The target is a bacterial colicin E5-related ribonuclease, with the sequence: MGGVTKRVTTQFEKKIEKQMGKRGWDKDSVNSTIESPHKTVSTRDTRWNSDGTRRDEPATAYIREDGHYVVRNDNDGTIVQISNLNKADWRSPFE

The starting antibody Fv, numbered sequentially along each chain, is: VH: QVQLVQSGAEVKKPGSSVKVSCKASGYTFKYRYINWVRQAPGQGLEWMGRVNLNSGDTDYAEKFKKRVTITADKSTSTAYMELSSLRSEDTAVYYCARGNWPSFGAAYWGQGTLVTVSS VL: EIVLTQSPDFQSVTPKEKVTITCSANSALYAVYWYQQKPDQSPKLWVHGTSKRASGVPSRFSGSGSGTDFTLTINSLEAEDAATYYCHHAYGRRQTFGGGTKVEIK

All structures and binding effects described here are predicted by computation, not measured.

The first mutant has lysine in place of both VH Tyr31, which has no steady target contact, and VL Gly92, whose backbone hydrogen-bonds to that of target Asp66. It ranks far worse than the starting design, which remains the baseline. No reliable binding mode emerges, and the two mutations cannot be separated here.

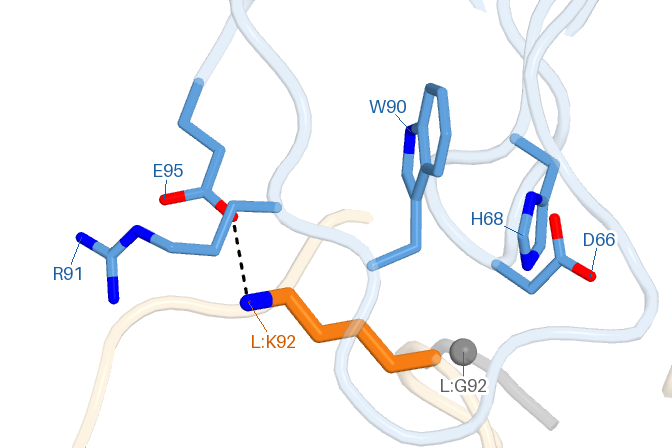
Lysine (orange) in place of VL Gly92 (gray), with target Asp66, Trp90 and Glu95 in blue. In every panel, a dashed line is a polar contact in that particular model; a bond that most other predictions lack is treated as absent in the text.

Lysine in place of VL Gly92 is next tested alone, at the same backbone contact with target Asp66. This mutant also ranks far worse, and its placement is uncertain. The lysine therefore suffices for the loss on this baseline, perhaps because the surrounding loop as it stands accommodates a side chain poorly.

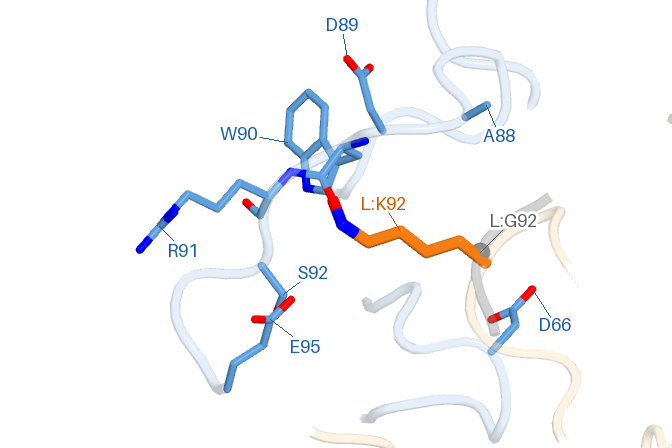
Lysine in place of VL Gly92, near target Asp66, Asp89 and Trp90.

Aspartate goes in place of VH Trp101, which lies against target Ser32, Ser36 and Arg64. The result ranks far worse and has no dependable pose. A small charged group probably cannot replace the broad packing surface of the indole ring, even near an arginine.

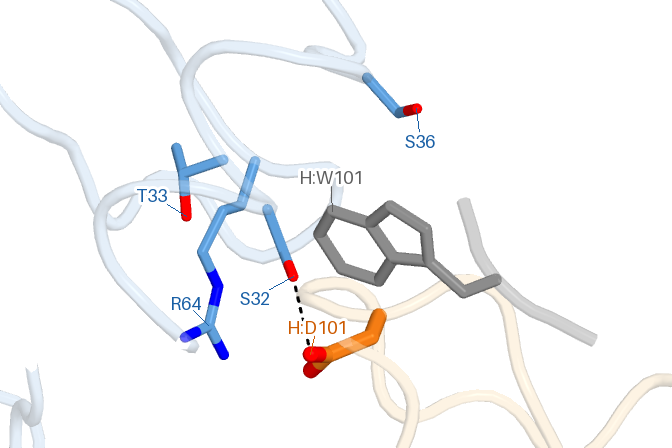
Aspartate in place of VH Trp101, with target Ser32, Ser36 and Arg64.

One mutant pairs arginine in place of VH Phe104 with serine in place of VL Tyr91. The phenylalanine covers target Arg64 to Asp66 and hydrogen-bonds to Glu65 through its backbone; the tyrosine contacts target Asp66, Gly67 and Arg91 and bonds to the Ser92 backbone. The pair ranks far worse. Its pose is unresolved, plausibly because two rings are removed from the same target loop.

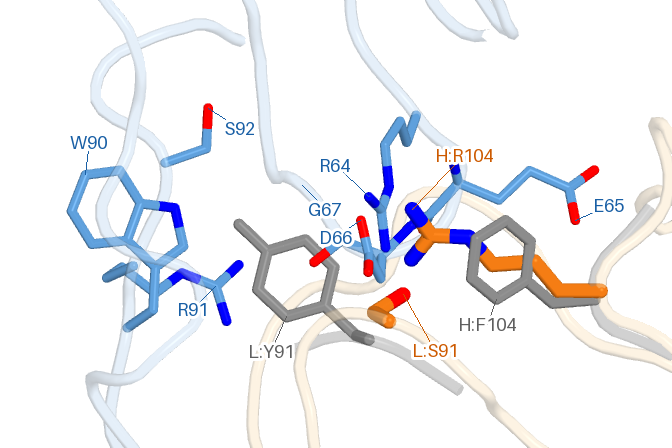
Arginine in place of VH Phe104 and serine in place of VL Tyr91, overlaid on the baseline pose beside target Arg64 to Gly67.

With valine in place of VL Gly92, the backbone partner of target Asp66, the design ranks far worse. No convincing complex forms in the model. Branching close to the backbone may crowd this close approach between the chains.

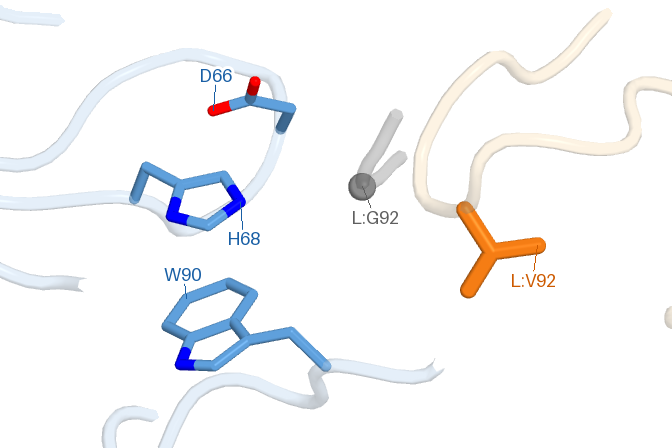
Valine in place of VL Gly92, near target Asp66, His68 and Trp90.

Lysine in place of VH Phe104 is combined with threonine in place of VL Gly92, altering the contacts with target Arg64 to Asp66. This mutant ranks far worse and lacks a trustworthy pose. Lost ring packing or another branched residue at VL 92 could be responsible.

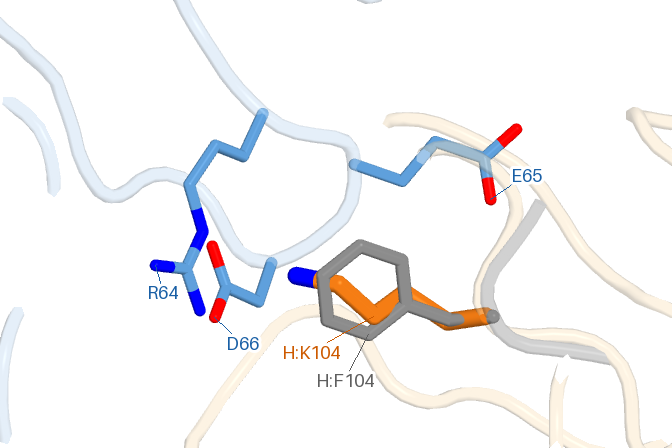
Lysine in place of VH Phe104, overlaid on the baseline pose at target Arg64, Glu65 and Asp66.

Leucine in place of VH Pro102, which rests on target Ser36, accompanies histidine in place of VL Tyr30. That tyrosine touches target His38, Ile63, Glu65, Gly67 and Glu95, and hydrogen-bonds to Ser92 and the Phe94 backbone. Together they rank far worse, with no settled pose. Losing proline may loosen CDR-H3, or histidine may be too polar for this site.

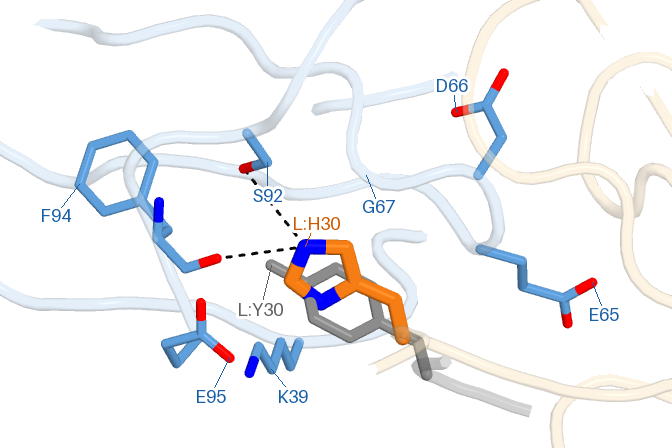
Histidine in place of VL Tyr30, with target Glu65, Gly67, Ser92 and Phe94.

The next mutation puts lysine in place of VL Arg93, which lies along target Leu85 and Asn86 and hydrogen-bonds to the Leu85 backbone. It ranks worse, and the docking is uncertain. Since the charge is unchanged, shape or hydrogen-bond geometry probably matters more here.

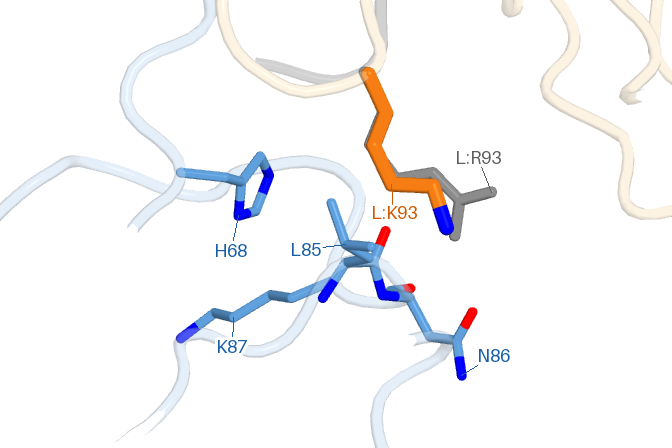
Lysine in place of VL Arg93, overlaid on the baseline pose near target Leu85 and Asn86.

Glutamate in place of VL Ser27, which only grazes target Arg91, is paired with valine in place of VL Arg93, the partner of target Leu85. The mutant ranks far worse. No pose is reliable; valine's side chain cannot donate a hydrogen bond, but the glutamate may also contribute.

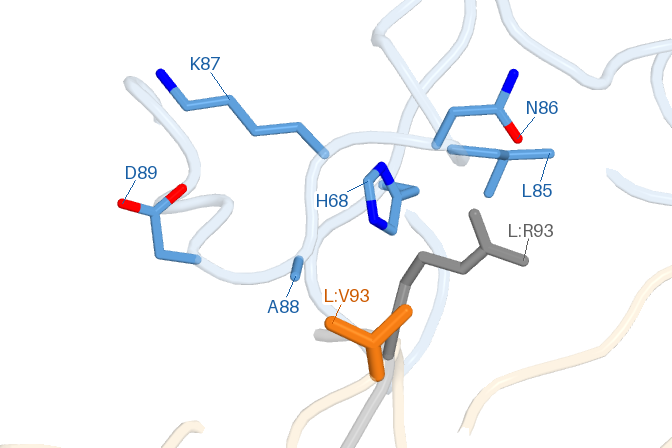
Valine in place of VL Arg93, overlaid on the baseline pose near target Leu85, Asn86 and Lys87.

VL Tyr33 both contacts and hydrogen-bonds to target Glu65. With lysine in its place, the design ranks far worse and finds no clear binding mode. A flexible opposite charge is apparently a poor substitute for a hydroxyl held in position by a ring.

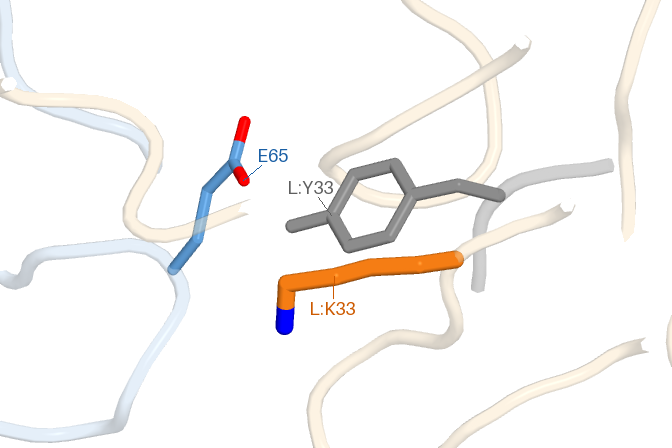
Lysine in place of VL Tyr33, beside target Glu65.

Another mutant has phenylalanine in place of VL Gly92 and aspartate in place of VL Arg93, which bond to the backbones of target Asp66 and Leu85, respectively. It ranks far worse, without a credible pose. The ring may be hard to fit, and aspartate offers no side-chain donor for the Leu85 backbone.

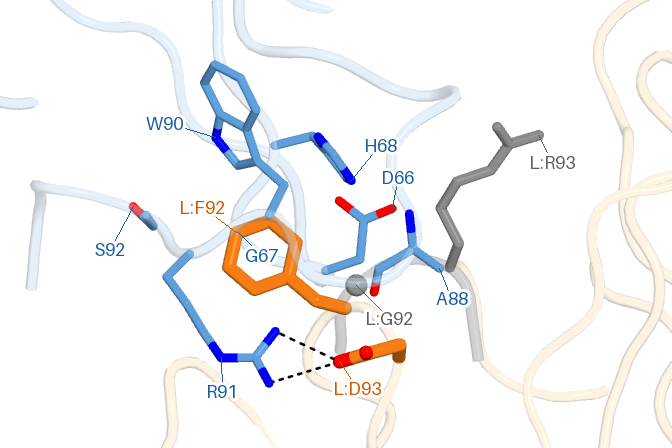
Phenylalanine in place of VL Gly92 and aspartate in place of VL Arg93, near target Asp66, His68 and Trp90.

Valine in place of VL Tyr30 comes with leucine in place of VL Tyr91. Both tyrosines contact target Gly67 and hydrogen-bond to target Ser92. This combination ranks worse, and its pose is doubtful. Smaller side chains may leave the surface underfilled, though neither mutation is isolated.

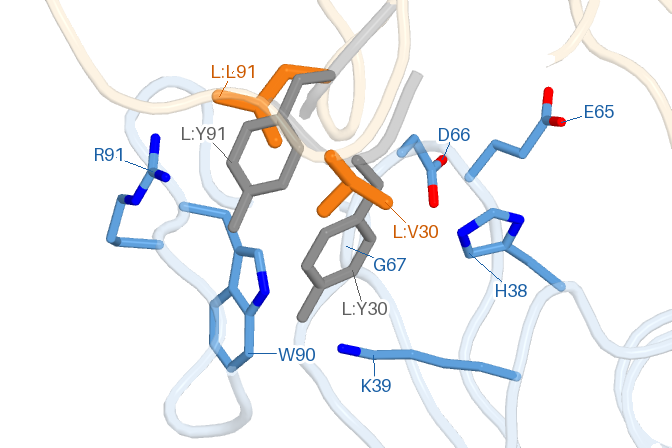
Valine in place of VL Tyr30 and leucine in place of VL Tyr91, overlaid on the baseline pose around target His38, Asp66 and Gly67.

Lysine in place of VH Tyr31, which lacks a steady contact, is now paired with asparagine in place of VL Arg93, the residue bonded to target Leu85. The mutant ranks far better and becomes the baseline. VL Asn93 keeps the Leu85 backbone bond and adds one to target His68, while VH Lys31 has no steady partner. Elsewhere, VH Asn54 hydrogen-bonds to target Asp26, VH Trp101 reaches target Thr33, and VL Arg94 forms a salt bridge with target Asp89. A short amide that both donates and accepts hydrogen bonds seems to suit this site, although the gain belongs to the pair.

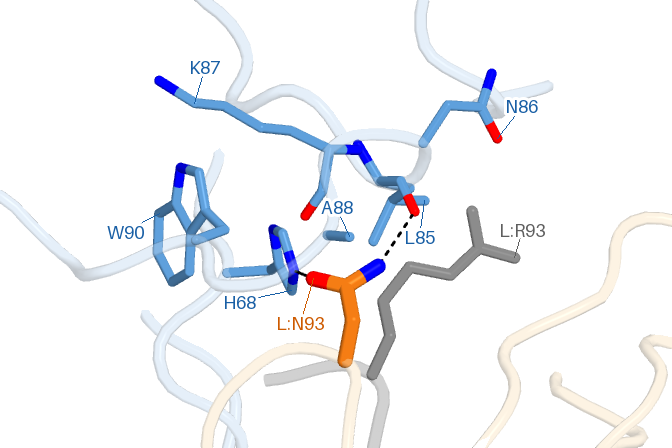
Asparagine in place of VL Arg93, with target His68 and Leu85.

Asparagine in place of VL Ala31, which touches target Glu65, joins glutamine in place of VL Tyr91, which contacts target Asp66, Arg91 and the Ser92 backbone. The result ranks worse than the new baseline. VL Asn31 bonds to the Glu65 backbone, but VL Gln91 retains only Asp66, and the binder shifts. VH Asn52 and Asn54 engage target Asp28, while VH Asn54, Pro102 and Phe104 lose contacts with target Asp26, Ser36 and Glu65, respectively. The new bonds apparently do not offset the lost packing.

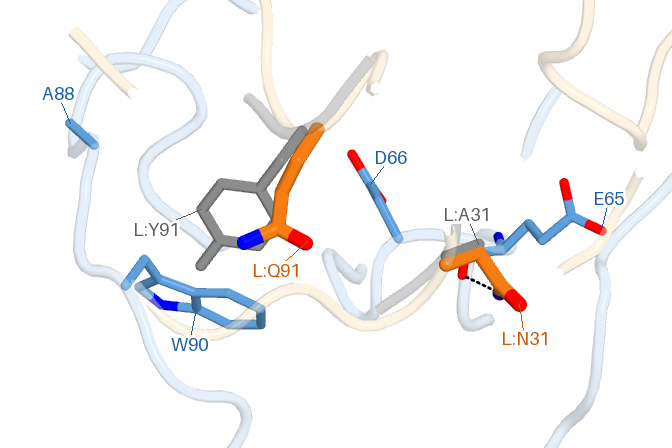
Glutamine in place of VL Tyr91 and asparagine in place of VL Ala31, near target Glu65 and Asp66, with the baseline overlaid on the new pose.

Asparagine in place of VH Asp57, which brushes target Gly24 and Asn86, is combined with lysine in place of VL Gly92, the backbone partner of target Asp66. This mutant ranks better, and both mutations are carried forward. VH Asn57 hydrogen-bonds to Asn86. VL Lys92 preserves the Asp66 bond, lies along target Trp90, bonds to its backbone and forms a salt bridge with target Glu95. VL Tyr91 also gains a bond to Glu95, while VL Tyr30 loses those to target Ser92 and Phe94. Because the same lysine ranked far worse in the starting design, its effect appears to depend on context, possibly the neighboring VL Asn93.

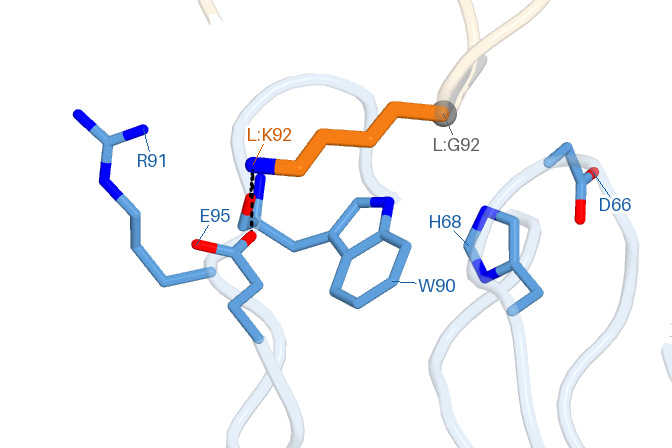
Lysine in place of VL Gly92, with target Asp66, Trp90 and Glu95.

Glutamate in place of VL Tyr33, the partner of target Glu65, is tested with proline in place of VL Tyr91, which contacts target Asp66, Gly67 and Glu95. The design ranks far worse and cannot be placed reliably. Repulsion from Glu65 and distortion of CDR-L3 by proline are both plausible causes.

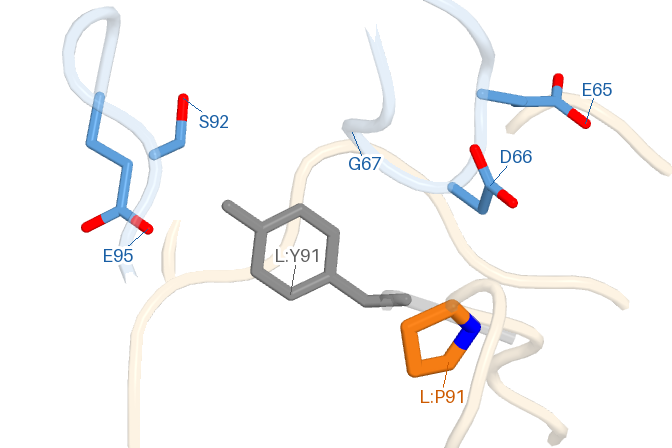
Proline in place of VL Tyr91, overlaid on the baseline pose near target Asp66, Gly67 and Glu95.

Leucine in place of VH Asn57, which hydrogen-bonds to target Asn86, accompanies arginine in place of VL Tyr91, which rests on target Asp66 and Gly67 and bonds to Glu95. The pair ranks far worse. VH Leu57 touches target Leu85 and Asn86 without the hydrogen bond, and VL Arg91 forms a salt bridge with Glu95 but loses the ring's packing. The added charge pair seemingly cannot cover these losses.

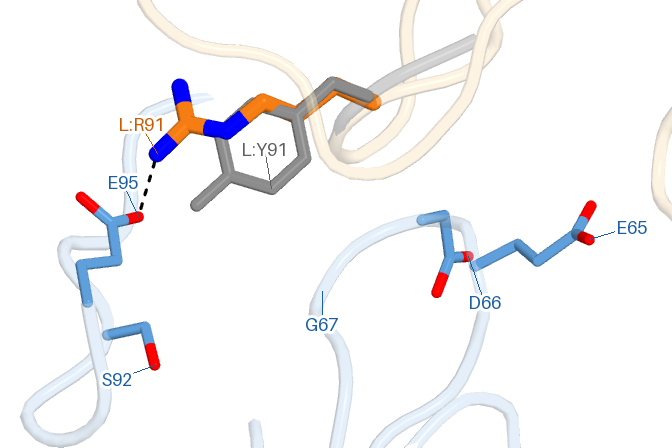
Arginine in place of VL Tyr91, with target Asp66, Gly67 and Glu95.

Leucine goes in place of VL Tyr30, which now contacts target His38, Lys39, Ile63 and Gly67. The mutant ranks better and becomes the baseline. VL Leu30 sits against target His38 and Glu65, and its backbone hydrogen-bonds to His38. VH Lys31 gains a salt bridge with target Asp26 and VL Lys92 a backbone bond with target Asp89, while VL Asn93 loses a bond to target Trp90. With the tyrosine's earlier hydrogen bonds already gone, a more compact nonpolar residue may let the loop settle closer.

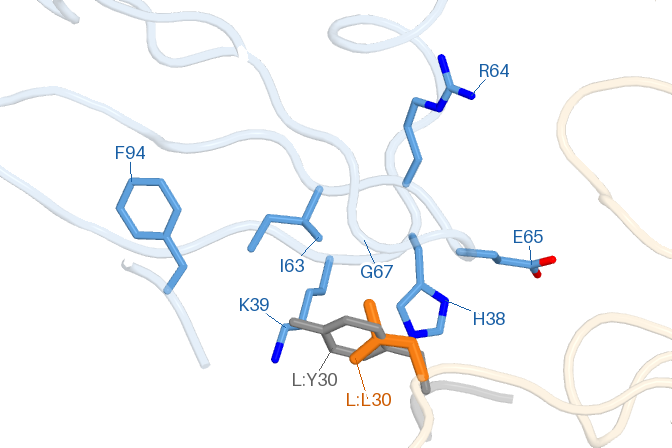
Leucine in place of VL Tyr30, with target His38 and Glu65.

This mutant is the best overall, ranking far better than the start with a confidently predicted interface. It carries VH Lys31 and Asn57 and VL Leu30, Lys92 and Asn93: VH: QVQLVQSGAEVKKPGSSVKVSCKASGYTFKKRYINWVRQAPGQGLEWMGRVNLNSGNTDYAEKFKKRVTITADKSTSTAYMELSSLRSEDTAVYYCARGNWPSFGAAYWGQGTLVTVSS VL: EIVLTQSPDFQSVTPKEKVTITCSANSALLAVYWYQQKPDQSPKLWVHGTSKRASGVPSRFSGSGSGTDFTLTINSLEAEDAATYYCHHAYKNRQTFGGGTKVEIK

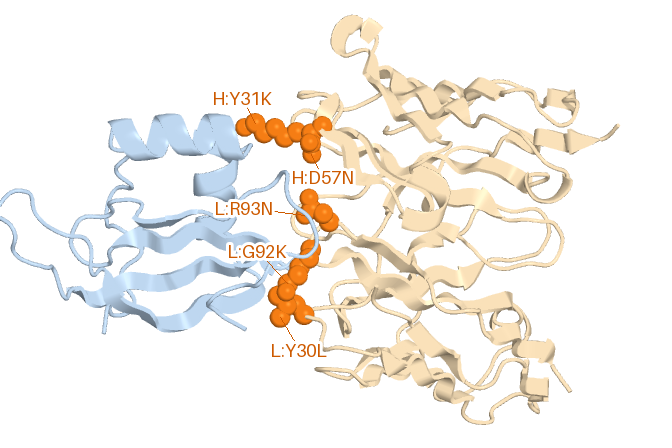
The final complex, with the target pale blue, the binder pale orange and the mutated side chains as orange spheres.

The predictions favor aromatic coverage of the target's Arg64 to Gly67 stretch by VH Trp101 and Phe104 and VL Tyr33 and Tyr91. Single mutants support Trp101 and Tyr33 directly, whereas Phe104 and Tyr91 were changed only in pairs. VH Pro102 covers target Ser36, and leucine suits VL 30, beside target His38.

Around this core, the models favor amides at VL 93, for target His68 and the Leu85 and Lys87 backbones, and at VH 57, for target Asn86. Basic residues meet the surrounding acids: VH Lys31 pairs with target Asp26 and Asp28, VL Arg94 with Asp89, and VL Lys92 with Glu95, although Lys92 is favored only alongside other mutations. The predictions disfavor exchanging the core rings for charged or small residues, and placing branched or aromatic side chains at VL 92, at least in the starting design.